# Nanobody mutations at the interface with an archaeal ArsR family transcriptional regulator

Target sequence: MSGGEILSTLLASEVRGDLLILFHKNPGLIDTVDGIARRIGRTTITVISDLRELLQLGLLKQKRIGASEVVFLDRARDREILESVANHLKTVQIGVAK

Starting nanobody, numbered sequentially like the target: QVQLQESGGGLVQAGGSLRLSCAGSGRLLNNYDIAWFRQAPGKEREFVSSILAADDSKVYRDSVKGRFTIARDNAANAVYLQMNSLKPEDTAVYYCAAFDVLTIERYWGQGTQVTVSS

Predicted structure:
Amino acid sequence: MSGGEILSTLLASEVRGDLLILFHKNPGLIDTVDGIARRIGRTTITVISDLRELLQLGLLKQKRIGASEVVFLDRARDREILESVANHLKTVQIGVAK
Amino acid sequence: QVQLQESGGGLVQAGGSLRLSCAGSGRLLNNYDIAWFRQAPGKEREFVSSILAADDSKVYRDSVKGRFTIARDNAANAVYLQMNSLKPEDTAVYYCAAFDVLTIERYWGQGTQVTVSS
Repeated sequence: MSGGEILSTLLASEVRGDLLILFHKNPGLIDTVDGIARRIGRTTITVISDLRELLQLGLLKQKRIGASEVVFLDRARDREILESVANHLKTVQIGVAK
Repeated sequence: QVQLQESGGGLVQAGGSLRLSCAGSGRLLNNYDIAWFRQAPGKEREFVSSILAADDSKVYRDSVKGRFTIARDNAANAVYLQMNSLKPEDTAVYYCAAFDVLTIERYWGQGTQVTVSS
């Protein structure tokens, strides 16, 4: 998925934006879906579909610890996406340079 | 840090048109992805439209496709939302948001009221 397509997906949901901001500001965060919802002041049911989108994009990973499933940021993937976004913006700057 | 101010809201009859403006200050909007959201009383804020900094790609919520048009004007340091064929269900406070995609930060305006009477 290109940087432009990723950005369109992130902008289309306020909750998805909240999740991205949370994990980017706390790159070592590991928590359950309930814990993540609480951190952004939302209920679990309001965040589930947007978390699935971020898991599908590969920005977040999921693993089982005991009876609980936890979600965390894929730091390498996050870096790759940020670099893709920065390169995308670089082409805009070249196109409008004075 | 960027500051955003929405304007252009008001009262309009169903079938009418309004143009909302999202004016930037403190920073140029040309490097920000801009989105419009709206919030009706007692409802969650919902996405309306967005325009990307990189290529001016545009996205619209399905219920406004064909009626609303988003556009960027870098010379005015603003983004506009042209709203045509307005319906009572479009009544809401409209907010613009700017995303700094390099720092992963989001900035909100204070909103402008749109009221569509039947």

All structures and effects on binding described here come from computation rather than experiment.

## The CDR loops and the target's helices

V101I, in the nanobody's CDR3, is predicted to improve binding and is carried forward. Val101 lies against the target's Leu7 and Val85, and isoleucine keeps these contacts while also reaching Leu82. The extra carbon probably fills this hydrophobic patch more fully, although nanobody Ala54 loses touch with target His88.

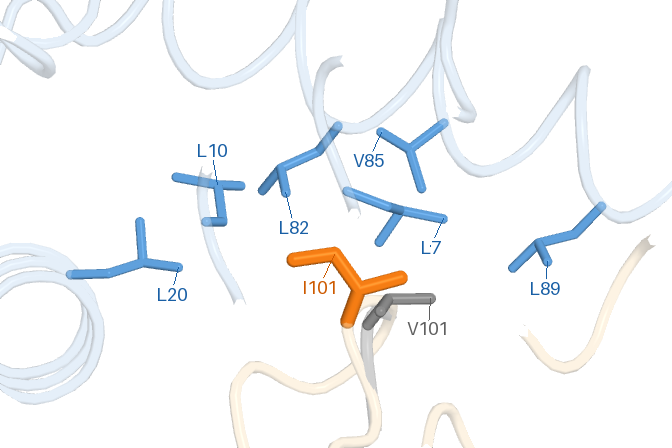
V101I near target Leu7, Leu82 and Val85, with the old side chain in gray, the new one in orange and target residues in blue. Here and below, any dashes link polar atoms that lie close in one sampled model; a bond that most other predictions lack is treated as absent in the text.

L52Y+F99R is predicted to bind far worse than the best design so far and is dropped. Leu52 in CDR2 meets the target's Gly4 and Leu7, and Phe99 in CDR3 meets its Leu11 and Leu20. The mutant cannot be placed reliably. Either a bulkier ring or a charge among leucines could be responsible.

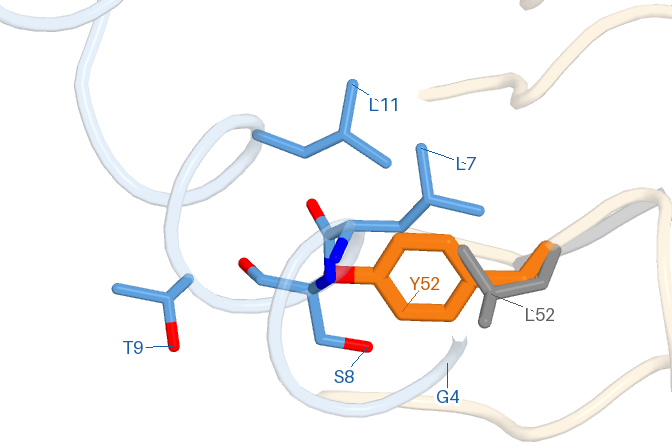
L52Y laid onto the earlier design's pose, near target Gly4, Leu7 and Ser8.

D33I, in CDR1, is expected to help and joins the best design so far. Asp33 sits against target Leu11, whereas isoleucine rests on Ser8. Removing a carboxylate from beside a leucine may account for the gain. Elsewhere, nanobody Asp55 gains a hydrogen bond to target His88 and Phe99 reaches target Ile21, while framework Glu44 loses a salt bridge to target Arg42.

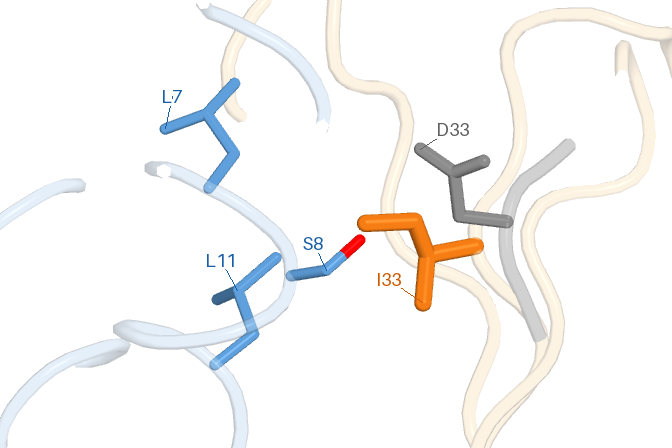
D33I beside target Leu7, Ser8 and Leu11.

I104D is predicted to impair binding severely and is not kept. Ile104 in CDR3 nestles among the target's Leu20, Ile21, His24 and Leu82. Aspartate gives no dependable model of the complex, probably because burying a charge in this largely nonpolar pocket is costly.

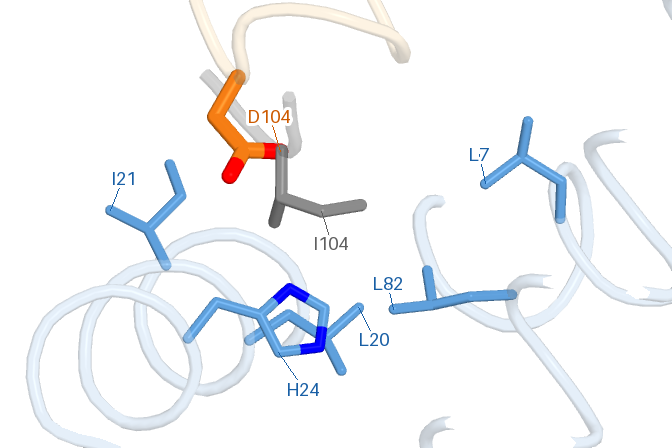
I104D among target Leu20, Ile21, His24 and Leu82.

I101S+R106G is expected to hurt greatly and is discarded. Serine gives up the hydrophobic bulk that Ile101 holds against target Leu7 and Val85. Glycine removes the CDR3 arginine that forms a salt bridge with target Asp18, hydrogen-bonds to the Glu14 backbone and lies along Gly17 and Ile21. The binding mode becomes uncertain, and the two effects cannot be separated.

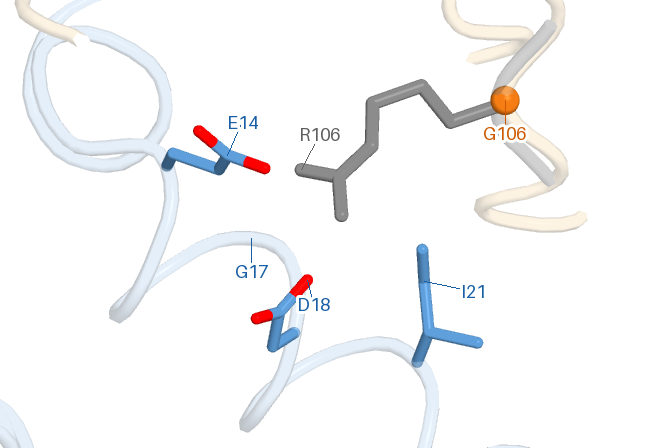
R106G laid onto the earlier design's pose, near target Glu14, Gly17, Asp18 and Ile21.

I104V leaves predicted binding about the same, so isoleucine stays. Valine no longer reaches target Leu82 but still touches Leu20, Ile21 and His24. Taken with the aspartate result, this suggests that nonpolar character matters more here than exact length.

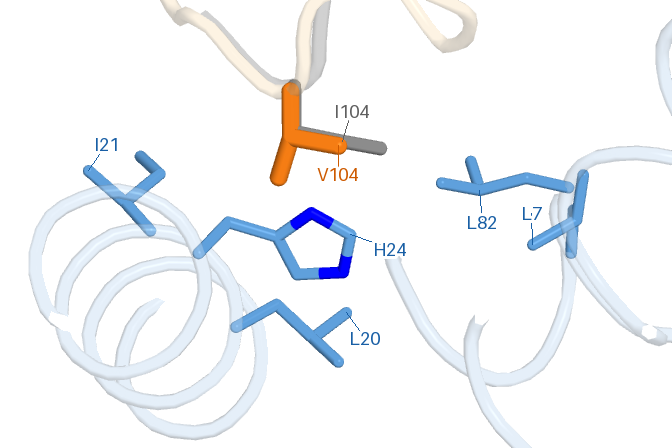
I104V with target Leu20, Ile21, His24 and Leu82.

## The edges of the interface

With S57Y+T103I, the nanobody is predicted to bind better, and both mutations are retained. Ser57 in CDR2 has no stable contact, while tyrosine extends to the target's Glu5 and Ser8. CDR3 position 103 only grazes target His24, before and after. Nanobody Ile33, Leu52 and Val59 also gain contacts with target Leu7, Gly4 and Ser8, respectively. Fuller coverage of this helix is a plausible explanation, but neither mutation is tested alone.

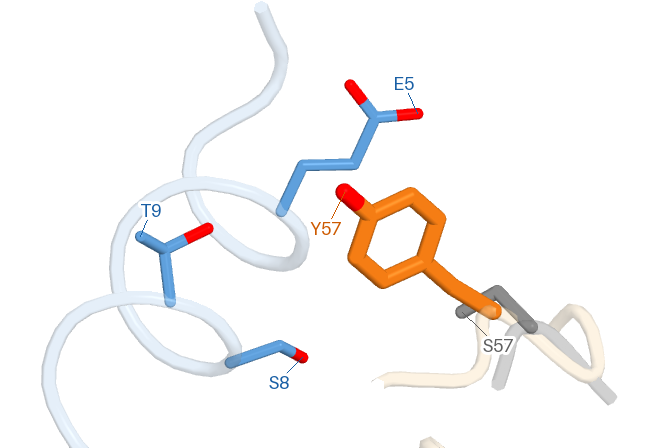
S57Y beside target Glu5, Ser8 and Thr9.

N30F, in CDR1, makes little predicted difference and is set aside. Asn30 skims the target's Leu89 and Gln93, and phenylalanine settles against both as well as Val92. Nanobody Glu105 meanwhile loses its packing with target Lys25, which may offset the added contact.

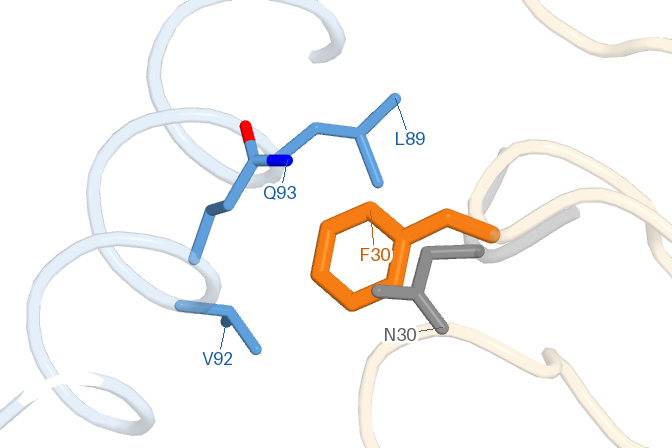
N30F near target Leu89, Val92 and Gln93.

## CDR2 and CDR3

L52Y+R106I is predicted to bind much worse than the best design so far, which remains unchanged. The complex is too uncertain to show new contacts. Tyrosine may crowd target Gly4, where Leu52 rests, and isoleucine cannot reproduce Arg106's polar bonds to target Glu14 and Asp18.

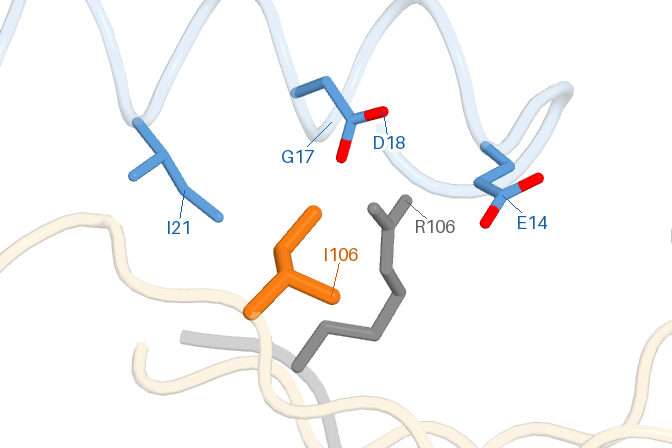
R106I facing target Glu14, Gly17, Asp18 and Ile21.

F99L+R106Y is expected to hurt substantially and is not adopted. Leucine offers less surface than Phe99 to the target's Leu11 and Ile21, and tyrosine lacks the charge that pairs Arg106 with target Asp18. No reliable arrangement emerges, and either mutation might be the cause.

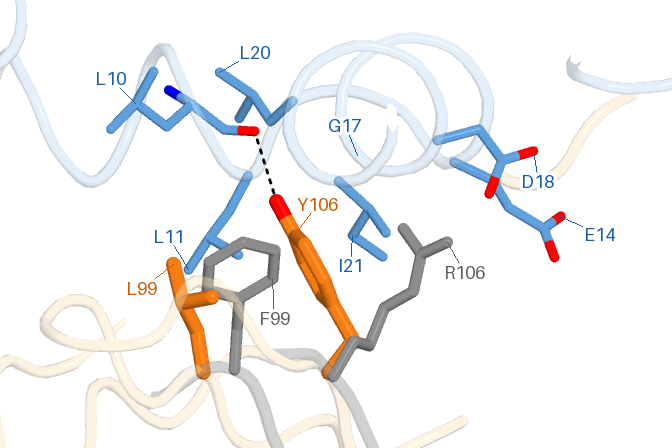
F99L+R106Y near target Leu11, Glu14, Asp18 and Ile21.

D55I+E105G is predicted to impair binding and is dropped. In CDR2, Asp55's hydrogen bond to target His88 becomes a simple packing contact. In CDR3, Glu105's salt bridge to target Lys25 disappears, and glycine only brushes Ile21. Nanobody Ile33 and Phe99 also lose contacts. Together these losses apparently outweigh the gains, which include a hydrogen bond from the Leu102 backbone to target His24.

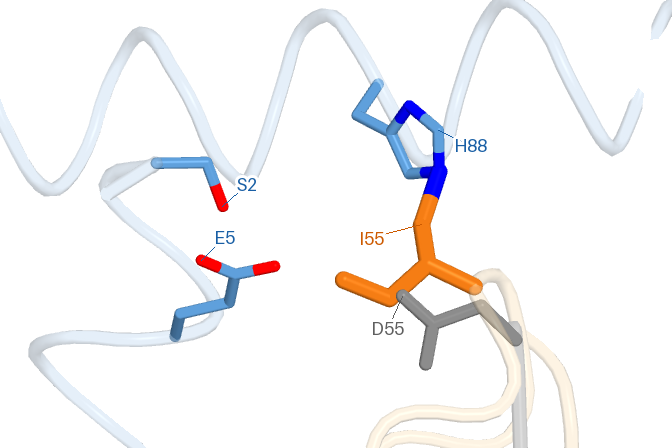
D55I near target Ser2, Glu5 and His88.

For L52Q+R106K, predicted binding is far worse, and neither mutation is kept. Glutamine puts a polar group where Leu52 meets target Gly4. Lysine preserves the positive charge but lacks the flat guanidinium group that may let Arg106 engage target Asp18 and the Glu14 backbone together. With no trustworthy pose and both positions changed, lysine's share is unknown.

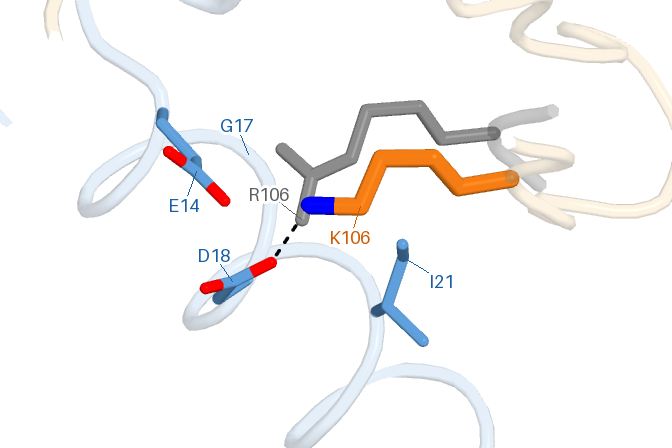
R106K facing target Glu14, Gly17, Asp18 and Ile21.

## Around the target's Ser8, Leu11 and C-terminal end

I33H+A54K is predicted to bind about as well as the best design so far and is not carried forward. The nanobody shifts, and His33 touches target Leu7 and Leu11 where isoleucine touches Leu7 and Ser8. In CDR2, Ala54's faint contact with target Leu89 and Val92 gives way to Lys54's faint contact with Val85, Ala86 and His88. New framework contacts may balance those lost by Ile101 and Phe99.

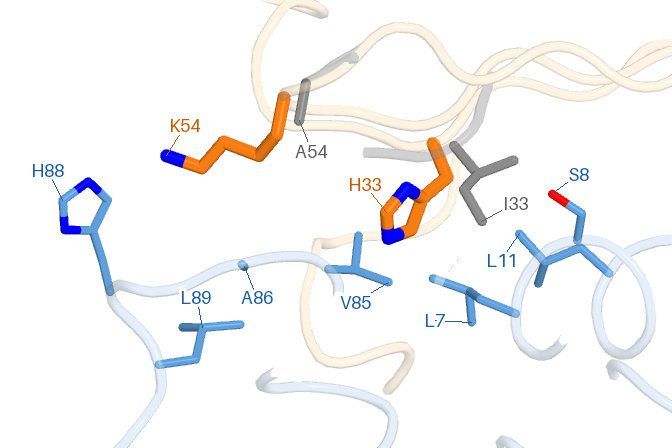
I33H+A54K near target Leu7, Ser8, Leu11, Val85, Ala86 and His88.

S50H, in CDR2, is expected to hurt considerably, so serine stays. Ser50 scarcely reaches target Ser8, while histidine presses against Ser8 and Leu11. The nanobody moves, losing its contacts from Ile33 to target Ser8, Leu52 to Gly4 and Asp55 to His88. The ring may be too large for this space.

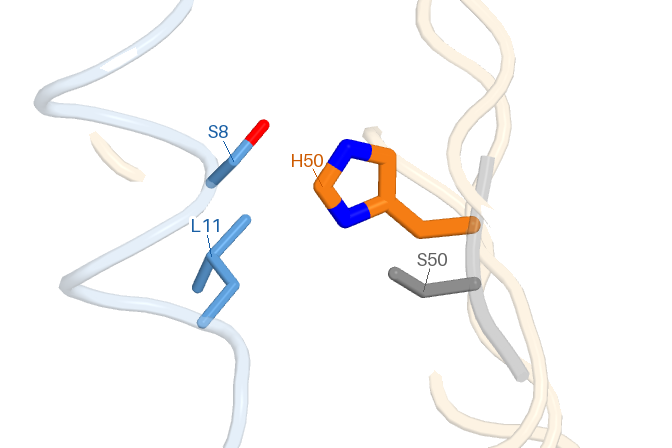
S50H beside target Ser8 and Leu11.

N30S is predicted to impair binding sharply and is discarded. In place of Asn30's light touch on target Leu89 and Gln93, serine makes a backbone hydrogen bond to Gln93. The nanobody nevertheless shifts and loses the same contacts as with S50H. The local contacts do not explain why serine is so costly where phenylalanine is tolerated.

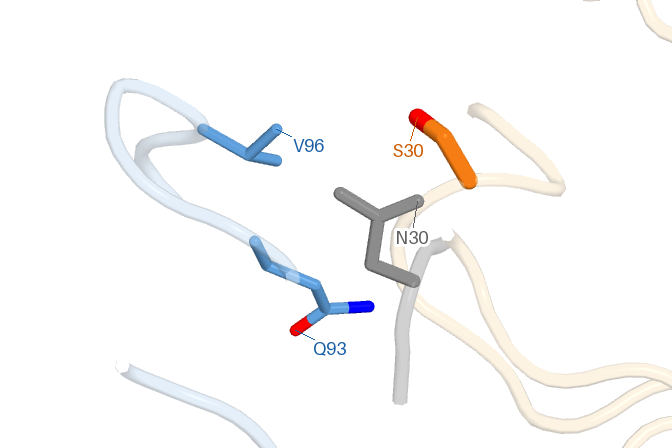
N30S near target Gln93 and Val96.

## The CDR3 face and neighbouring CDR2

I103L+E105D is predicted to bind far worse and is not retained. Whereas Ile103 only grazes target His24, leucine reaches Leu7 and forms a backbone hydrogen bond to His24. Asp105 keeps the salt bridge to target Lys25 but lacks glutamate's packing against it. The pose changes, pulling nanobody Ile101 from target Leu7, Ile33 from Ser8 and Leu52 from Gly4, which may cost more than the new contacts supply.

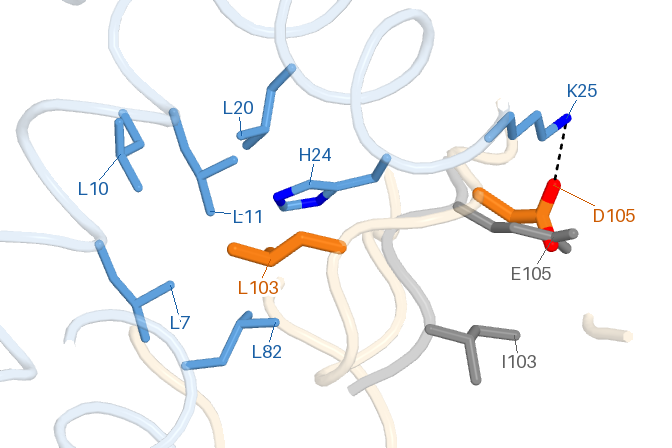
I103L+E105D near target Leu7, His24 and Lys25, with the old nanobody laid onto the new pose.

R106Y alone is expected to hurt greatly, and arginine stays. The complex cannot be modelled with confidence, so this mutation could by itself explain the F99L+R106Y result. Losing the bonds to target Asp18 and the Glu14 backbone is a likely cause.

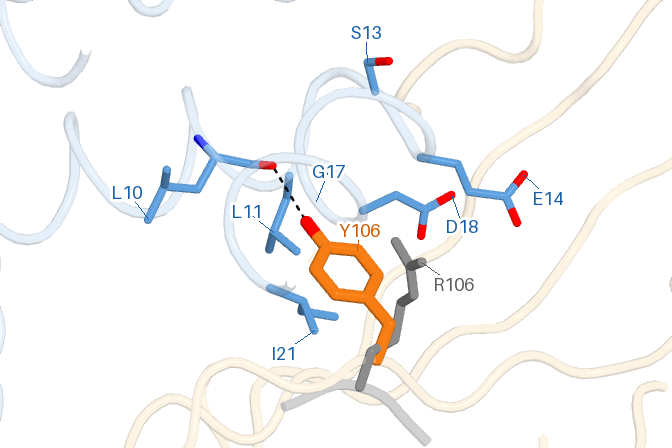
R106Y facing target Glu14, Gly17, Asp18 and Ile21.

L52N is predicted to impair binding severely and is dropped, with no dependable pose. Asparagine is close to leucine in size, which suggests that the surface around target Gly4 favors a nonpolar partner. The tyrosine and glutamine designs are consistent with this, though each carries another mutation.

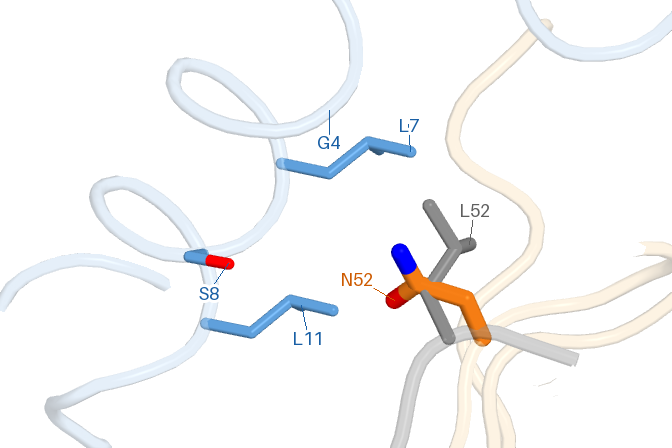
L52N near target Gly4, Leu7, Ser8 and Leu11.

With F99R alone, the nanobody is predicted to bind much worse, so phenylalanine stays. Phe99 spans the target's Leu11 and Ile21, and the arginine variant has no well-defined position on the target. These nonpolar side chains probably cannot compensate for a buried charge.

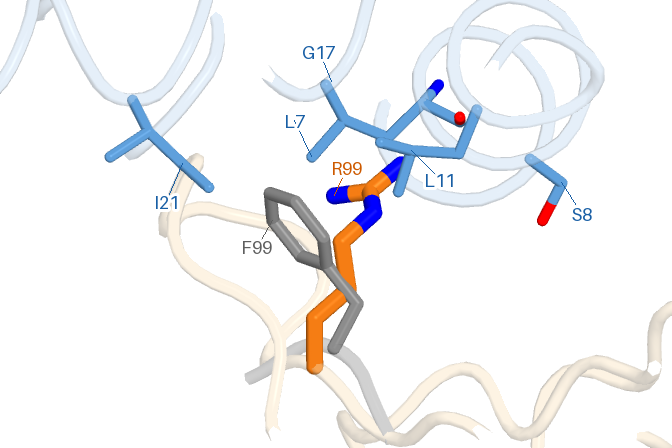
F99R laid onto the earlier design's pose, near target Leu11, Gly17 and Ile21.

## What the target asks of a binder

The best design overall carries D33I+S57Y+V101I+T103I. It is predicted to bind far better than the starting nanobody, and its interface is modelled with confidence.

Final sequence: QVQLQESGGGLVQAGGSLRLSCAGSGRLLNNYIIAWFRQAPGKEREFVSSILAADDYKVYRDSVKGRFTIARDNAANAVYLQMNSLKPEDTAVYYCAAFDILIIERYWGQGTQVTVSS

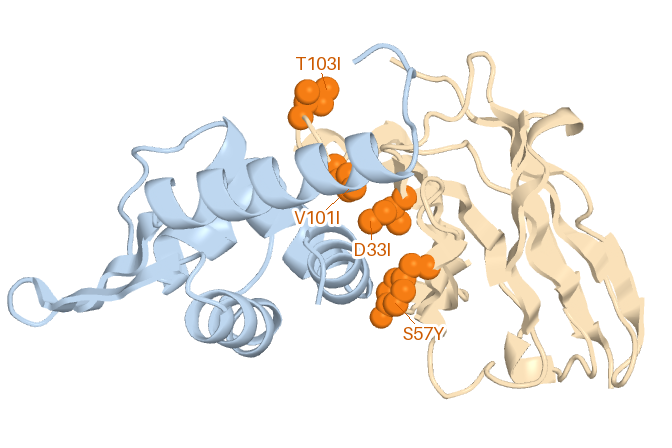
The final complex, with the target in pale blue, the nanobody in pale orange and side chains that differ from the start as orange spheres.

The predictions favor a hydrophobic CDR3 against the target's helices: Phe99 on target Leu11 and Ile21, Ile101 on Leu7 and Val85, and isoleucine or valine at 104 in the pocket formed by Leu20, Ile21 and His24. Along the target's Gly4 to Ser8, they favor Leu52, a small residue at 50, and isoleucine over aspartate at 33. Tyr57 extends this surface, although its predicted benefit is seen only together with Ile103.

Among polar contacts, the predictions most clearly favor Arg106, which engages target Asp18 and the Glu14 backbone. Every design replacing it fares far worse, though only tyrosine is tested alone. Support for nanobody Asp55 at target His88 and Glu105 at Lys25 comes only from paired mutations.

The predictions argue against charge at nanobody positions 99 and 104, a polar side chain at 52, histidine at 50 and serine at 30. Added contacts also deserve caution when they come with a shift in pose that costs established ones.